Q: What is the starting design, and how does it sit?

A: It is a nanobody against the head-to-tail stopper from Laroyevirus. Every structure and outcome here comes from computation, not laboratory measurement.

Q: The target reads: MIRVDFDVISSMVGPDIPPQRLPHAPRVGDEIELAASGDVFTVKTVTWMLPETIHDEAWVMVRLI

The starting binder, numbered sequentially rather than by an antibody scheme, reads: EVQLVESGGGLVQPGGSLRLSCAASGFDFSEYKMSWVRQAPGKGLEWVSYIARSGRFTNYADSVKGRFTISRDNSKNTLYLQMNSLRAEDTASYYCARSSYYSPSGIVWGQGTLVTVSS

Backbone model:
Amino acid sequence: MIRVDFDVISSMVGPDIPPQRLPHAPRVGDEIELAASGDVFTVKTVTWMLPETIHDEAWVMVRLI
Amino acid sequence: EVQLVESGGGLVQPGGSLRLSCAASGFDFSEYKMSWVRQAPGKGLEWVSYIARSGRFTNYADSVKGRFTISRDNSKNTLYLQMNSLRAEDTASYYCARSSYYSPSGIVWGQGTLVTVSS
């Protein structure tokens, strides 16, 4: 499982997505649908965030539009 | 009960500066994206800026880029908007808003603080 954080650019006020633990990072062009609202977002970028120290784990920032 | 209380509005001359604050209570402030939205007299809502839950990512409307800075202090449960180089068109009621997760039904709004930019 990998920690994925989201920056939902197109949803300036809301709705938003909390950090998720996923089997793999989404890819650019994937669609993410929010079941509660039916909103669909497209993955614009996937950025691997490497920590400054060996004591922390890498995580992924996914920017959605 | 979830509450957002804005403060720091007032009357300021063109070219001046103001700093708005939004005090949050009743929820875990550090878990939510926060936004500023404004409404000019007789106009609709205009989104101004948002800041990610961690404070590491921000975005701005083109009309305010380079003049306004959003920030947050999660230890104080407070959202800020530093407004510099103010113009008459920045006159509006400014609202802070807490995002919702998954659905827009949970968005929380403050009561607003009035900013008037006038000679």

Which parts meet?

A: The binder's CDR3 follows the target's loop from Val13 to Pro18, CDR1 hydrogen-bonds to backbone just before it, and CDR2 covers the strands bearing Asp7 and Met61. Framework tryptophans touch the target's Met12 and Val13.

Q: The first round is Y102F+I107E, in CDR3. Tyr102 hydrogen-bonds to the target's Gln20, Asp16 and Ser37 and rests against Pro18; Ile107 covers Val13 and Gly14. Which is predicted to bind more tightly, variant or starting design?

A: The starting design, by far; the variant has no reliable placement. Losing a hydroxyl or putting charge beside a valine could each be responsible.

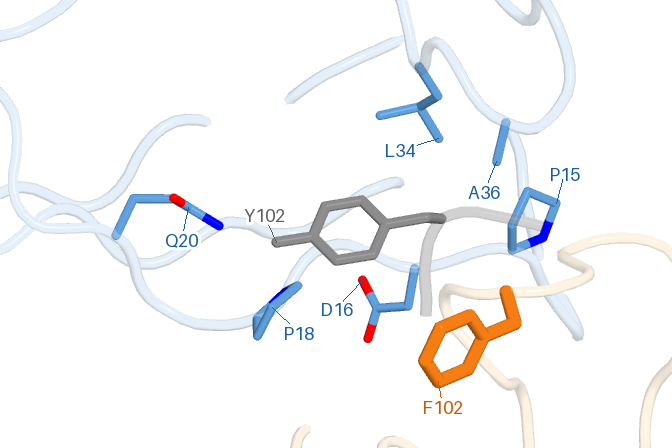
Y102F near the target's Asp16, Pro18 and Gln20, with the old side chain gray, the new orange and target residues blue. Each close-up shows one of several predicted models, with close polar atoms joined by dashes; some don't hold up in repeat predictions, and the text doesn't count them.

Q: In CDR2, Phe57 lies against the target's Met61 and Arg63. Does F57Q improve predicted binding?

A: No, it becomes far worse, with no dependable bound structure. Polar glutamine probably cannot replace the ring's broad nonpolar surface.

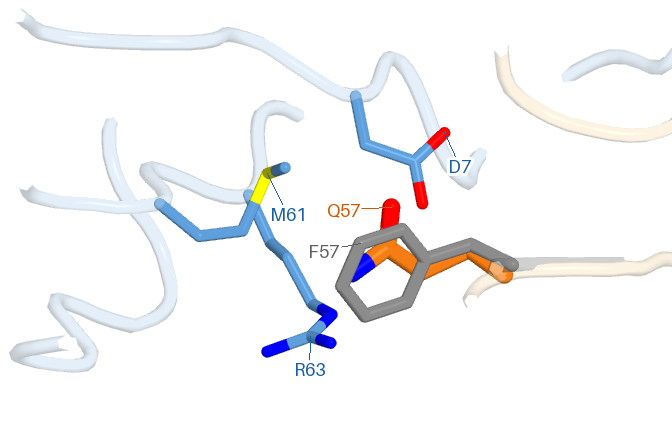
F57Q beside the target's Asp7, Met61 and Arg63.

Q: Next is A52L+P104I. Ala52 in CDR2 has no consistent contact, and Pro104 in CDR3 meets the target's Pro15. Gain, loss or neutral?

A: A predicted gain, making this the working design. Leu52 reaches the target's Asp7 and Met61, while Ile104 only grazes Gly14 and Pro15. The binder's Phe57 trades Arg63 for Trp59. Leucine may fill empty space, but neither change is tested alone.

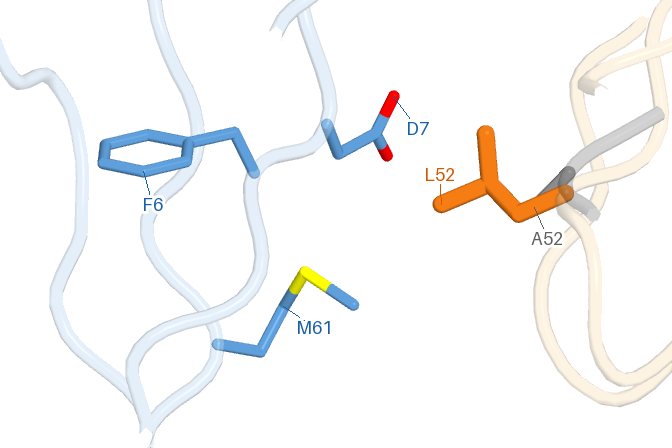
A52L with the target's Phe6, Asp7 and Met61.

Q: The binder's Ile107 now touches only the target's Val13. How does binding shift, if at all, with I107E?

A: Sharply downward, in the prediction. The binder moves, and Glu107 lies near the target's Asp16. Like-charge repulsion and a lost hydrophobic contact are plausible causes.

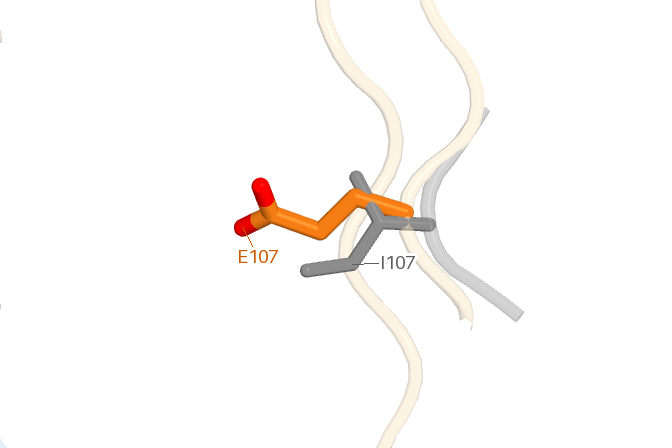
I107E, with no target residue near enough to draw.

Q: Lys33 in CDR1 hydrogen-bonds to target backbone at Val8, Ser11 and Met12 and touches Asp16, whose backbone pairs with the binder's Ser100. Does K33N+S100K undermine the working design?

A: Yes, predicted binding falls heavily, and the complex is uncertain. Asparagine may lack lysine's reach, or Lys100 may crowd the loop.

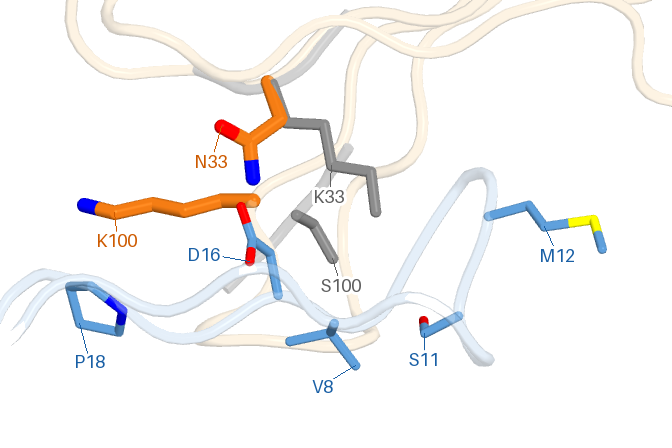
K33N+S100K with the target's Val8, Ser11, Met12 and Asp16.

Q: In CDR3, Ser99 skims the target's Val13, Gly14 and Asp16, and Tyr101 lies along Asp16 to Pro18. Which should bind more tightly, S99D+Y101W or the working design?

A: The working design is predicted far ahead, and the variant finds no convincing fit. Asp99 might repel the target's Asp16, though the tryptophan's share is unknown.

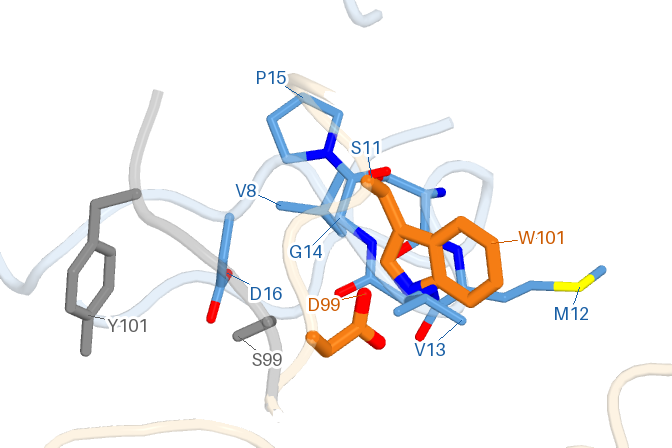
S99D+Y101W along the target's Val13, Gly14, Pro15 and Asp16.

Q: Tyr50 in CDR2 hydrogen-bonds to the target's Asp7 and also touches Ile9 and Met12. Is the binder improved by Y50K+S99D, which again replaces the lightly engaged Ser99?

A: It appears not; predicted binding is much worse, without a trustworthy structure. Lysine gives up the aromatic surface, but Asp99 could also be the cause.

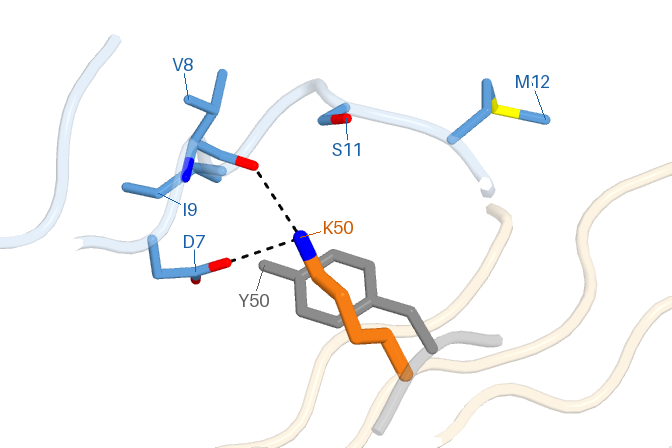
Y50K near the target's Asp7, Ile9 and Met12.

Q: K33R+L52F enlarges the lysine that holds target backbone and the leucine that meets Asp7 and Met61. Gain, loss or neutral?

A: A predicted loss. Arg33 bonds to the target's Gly14 backbone, and Phe52 adds Asp5 and Phe6. However, the binder's Ser35 releases Met12, and Ile107 and Trp109 leave Val13. The extra bulk may lift that edge away.

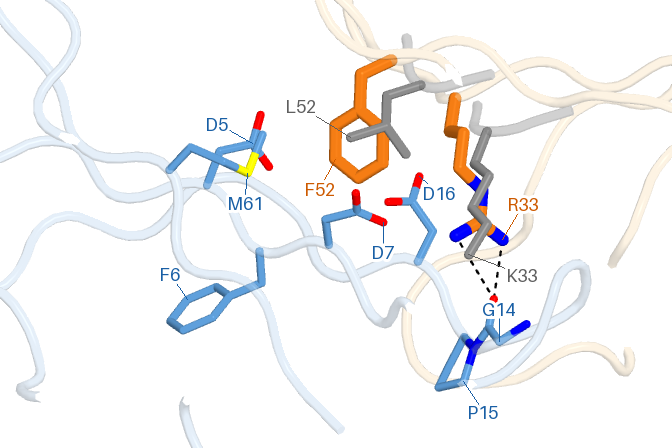
K33R+L52F with the target's Asp5, Phe6, Asp7, Gly14, Asp16 and Met61.

Q: Both CDR3 tyrosines touch the target's Asp16 and Pro18, and Tyr102 also bonds to Gln20. Which way does Y101W+Y102V move binding?

A: Downward, by prediction, and the binder repositions. Trp101 keeps the target's Asp16 and Pro18, but Val102 merely brushes Ala36. Losing Tyr102's hydrogen bonds and ring contact is a likely contributor.

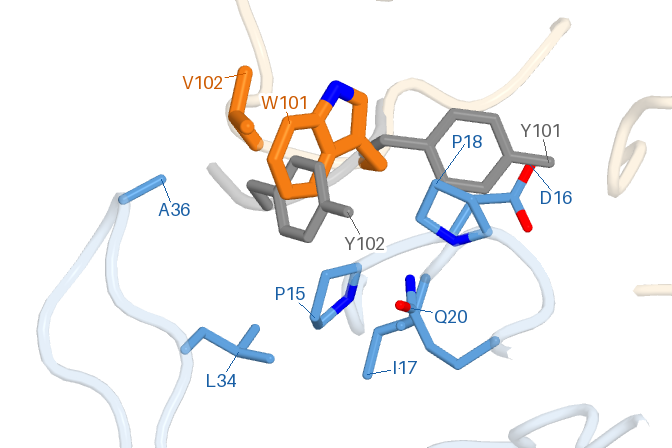
Y101W+Y102V beside the target's Asp16, Pro18, Gln20 and Ala36.

Q: Does Y50R, replacing the tyrosine against the target's Asp7, Ile9 and Met12, undermine the working design?

A: Yes, severely, according to the prediction. Arg50 forms a salt bridge with the target's Asp7 and bonds to Val8's backbone, but loses the ring's nonpolar contacts. Complementary charge apparently cannot make up for them.

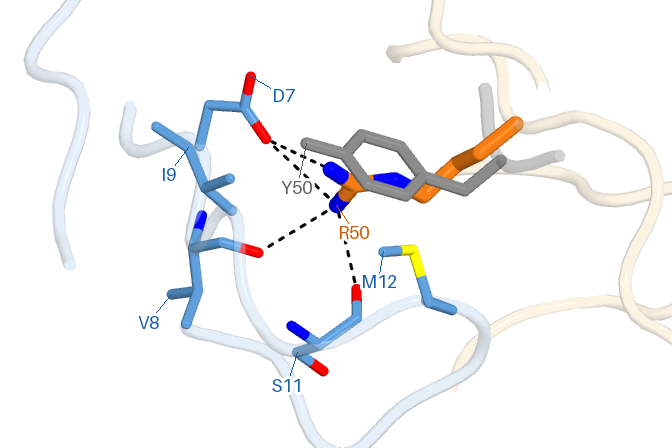
Y50R with the target's Asp7, Val8, Ile9 and Met12.

Q: The binder's Phe57 now spans the target's Met49, Trp59 and Met61, while Ser99 still skims the loop. Which is favored, F57L+S99G or the working design?

A: The working design, by a wide predicted margin; the variant's position is unresolved. Leucine may cover too little of that patch, or glycine may loosen CDR3.

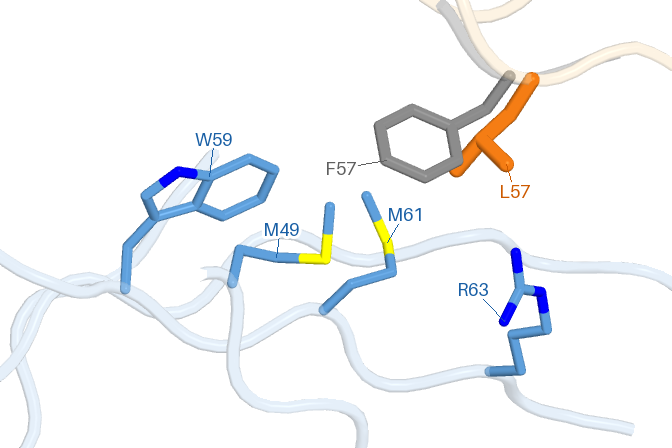
F57L facing the target's Met49, Trp59 and Met61.

Q: Y50F+S103F removes the hydroxyl facing the target's Asp7 and enlarges a CDR3 serine just within reach of Pro15. Is that an improvement?

A: No, binding is predicted to be far poorer, with no credible docking arrangement. The hydrogen bond may matter, or Phe103 may not fit.

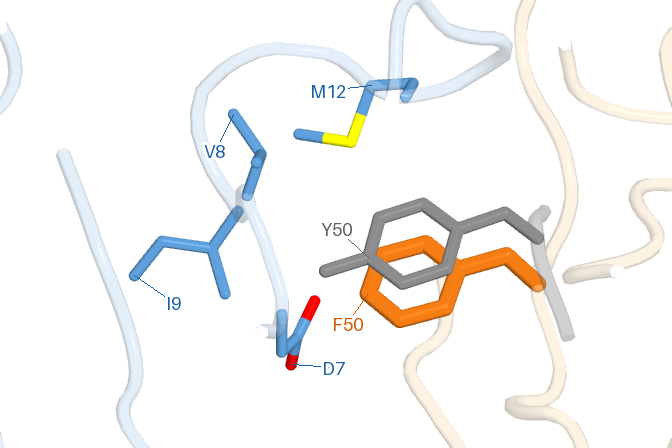
Y50F near the target's Asp7, Ile9 and Met12.

Q: Ser35 in CDR1 bonds to the target's Met12 backbone, and Tyr102 engages Asp16, Pro18 and Gln20. Is S35V+Y102S a gain, a loss or neutral?

A: A large predicted loss, leaving the binding mode unclear. Valine has no hydroxyl and serine no ring, so either could contribute.

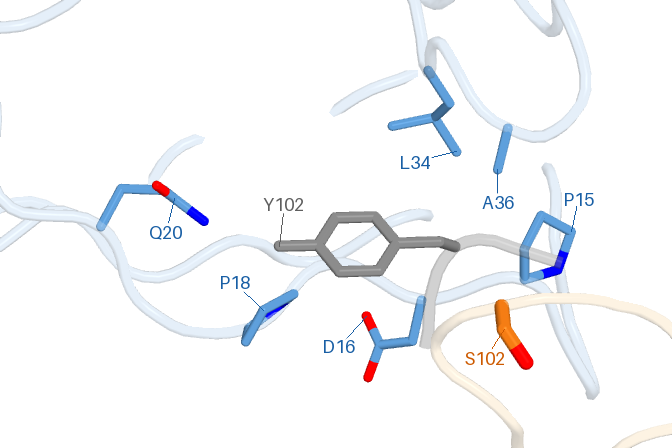
Y102S by the target's Asp16, Pro18 and Gln20.

Q: Y101W+I107Y alters the residues lying on the target's Asp16 to Pro18 and on Val13. Does binding shift?

A: Predicted binding stays about level, so the working design is unchanged. Trp101 holds the target's Asp16 and Pro18, and Tyr107 bonds to Gly14's backbone. The binder's Lys33 swaps its earlier backbone partners for Gly14 and Asp16. Tryptophan thus seems tolerable, pointing toward Asp99 and Val102 in the earlier pairs, unless Tyr107 masks a cost.

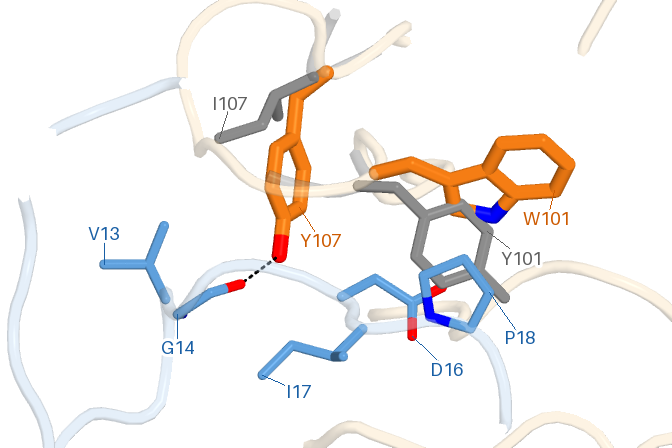
Y101W+I107Y along the target's Val13, Gly14, Asp16 and Pro18.

Q: Does S99I, replacing the serine that skims the target's Val13, Gly14 and Asp16, undermine the working design?

A: No, it builds on it, with better predicted binding, and is carried forward. Ile99 settles against the target's Pro15, the binder's Trp47 gains Val13, and Lys33 makes the same swap. A branched hydrophobic group probably fills space that serine leaves open.

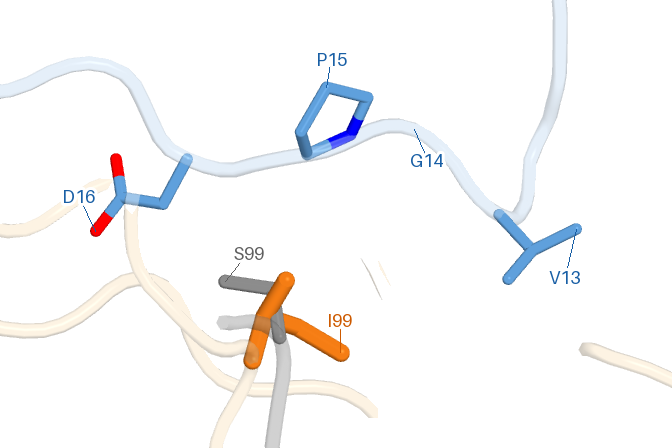
S99I beside the target's Val13, Gly14, Pro15 and Asp16.

Q: Neither Gly55 in CDR2 nor Ser105 in CDR3 consistently touches the target. Which is predicted to bind more tightly, G55P+S105K or the working design?

A: The variant, which becomes the working design. Neither new residue makes a lasting contact, though Ile99 gains the target's Asp16. The contacts explain little; loop stiffening by proline or added positive charge might help.

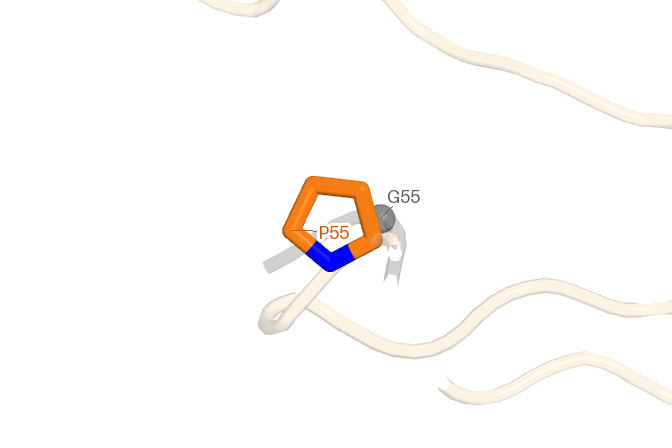
G55P, with no target residue within drawing range.

Q: Which design is best overall?

A: The one carrying A52L+G55P+S99I+P104I+S105K, with a confidently modelled interface and far better predicted binding than the start. It reads: EVQLVESGGGLVQPGGSLRLSCAASGFDFSEYKMSWVRQAPGKGLEWVSYILRSPRFTNYADSVKGRFTISRDNSKNTLYLQMNSLRAEDTASYYCARISYYSIKGIVWGQGTLVTVSS

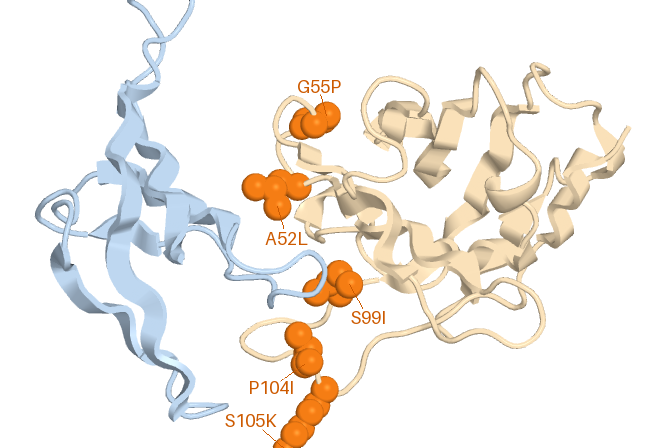
The final complex, with the target pale blue, the binder pale orange and changed side chains as orange spheres.

Q: What does this target want from a binder?

A: The predictions favor nonpolar cover held by hydrogen bonds. In CDR2, that means Tyr50 against the target's Asp7 and Met12, and aromatic Phe57 over Met49, Trp59 and Met61. In CDR3, they favor Ile99 against Pro15, backbone bonds from Ser100 and Tyr102 to Asp16, an aromatic residue at 101, and Tyr102's reach to Pro18 and Gln20. The binder's Lys33 holds the loop backbone, though its partners vary, and Trp47 covers Met12 and Val13. Leu52, Ile104, Pro55 and Lys105 are supported only as pairs.

The predictions disfavor acid near the target's Asp16, clearly at binder position 107 and possibly at 99, as well as arginine at 50 and glutamine at 57. Replacing Lys33 or Tyr102 also fares poorly, though always alongside another change.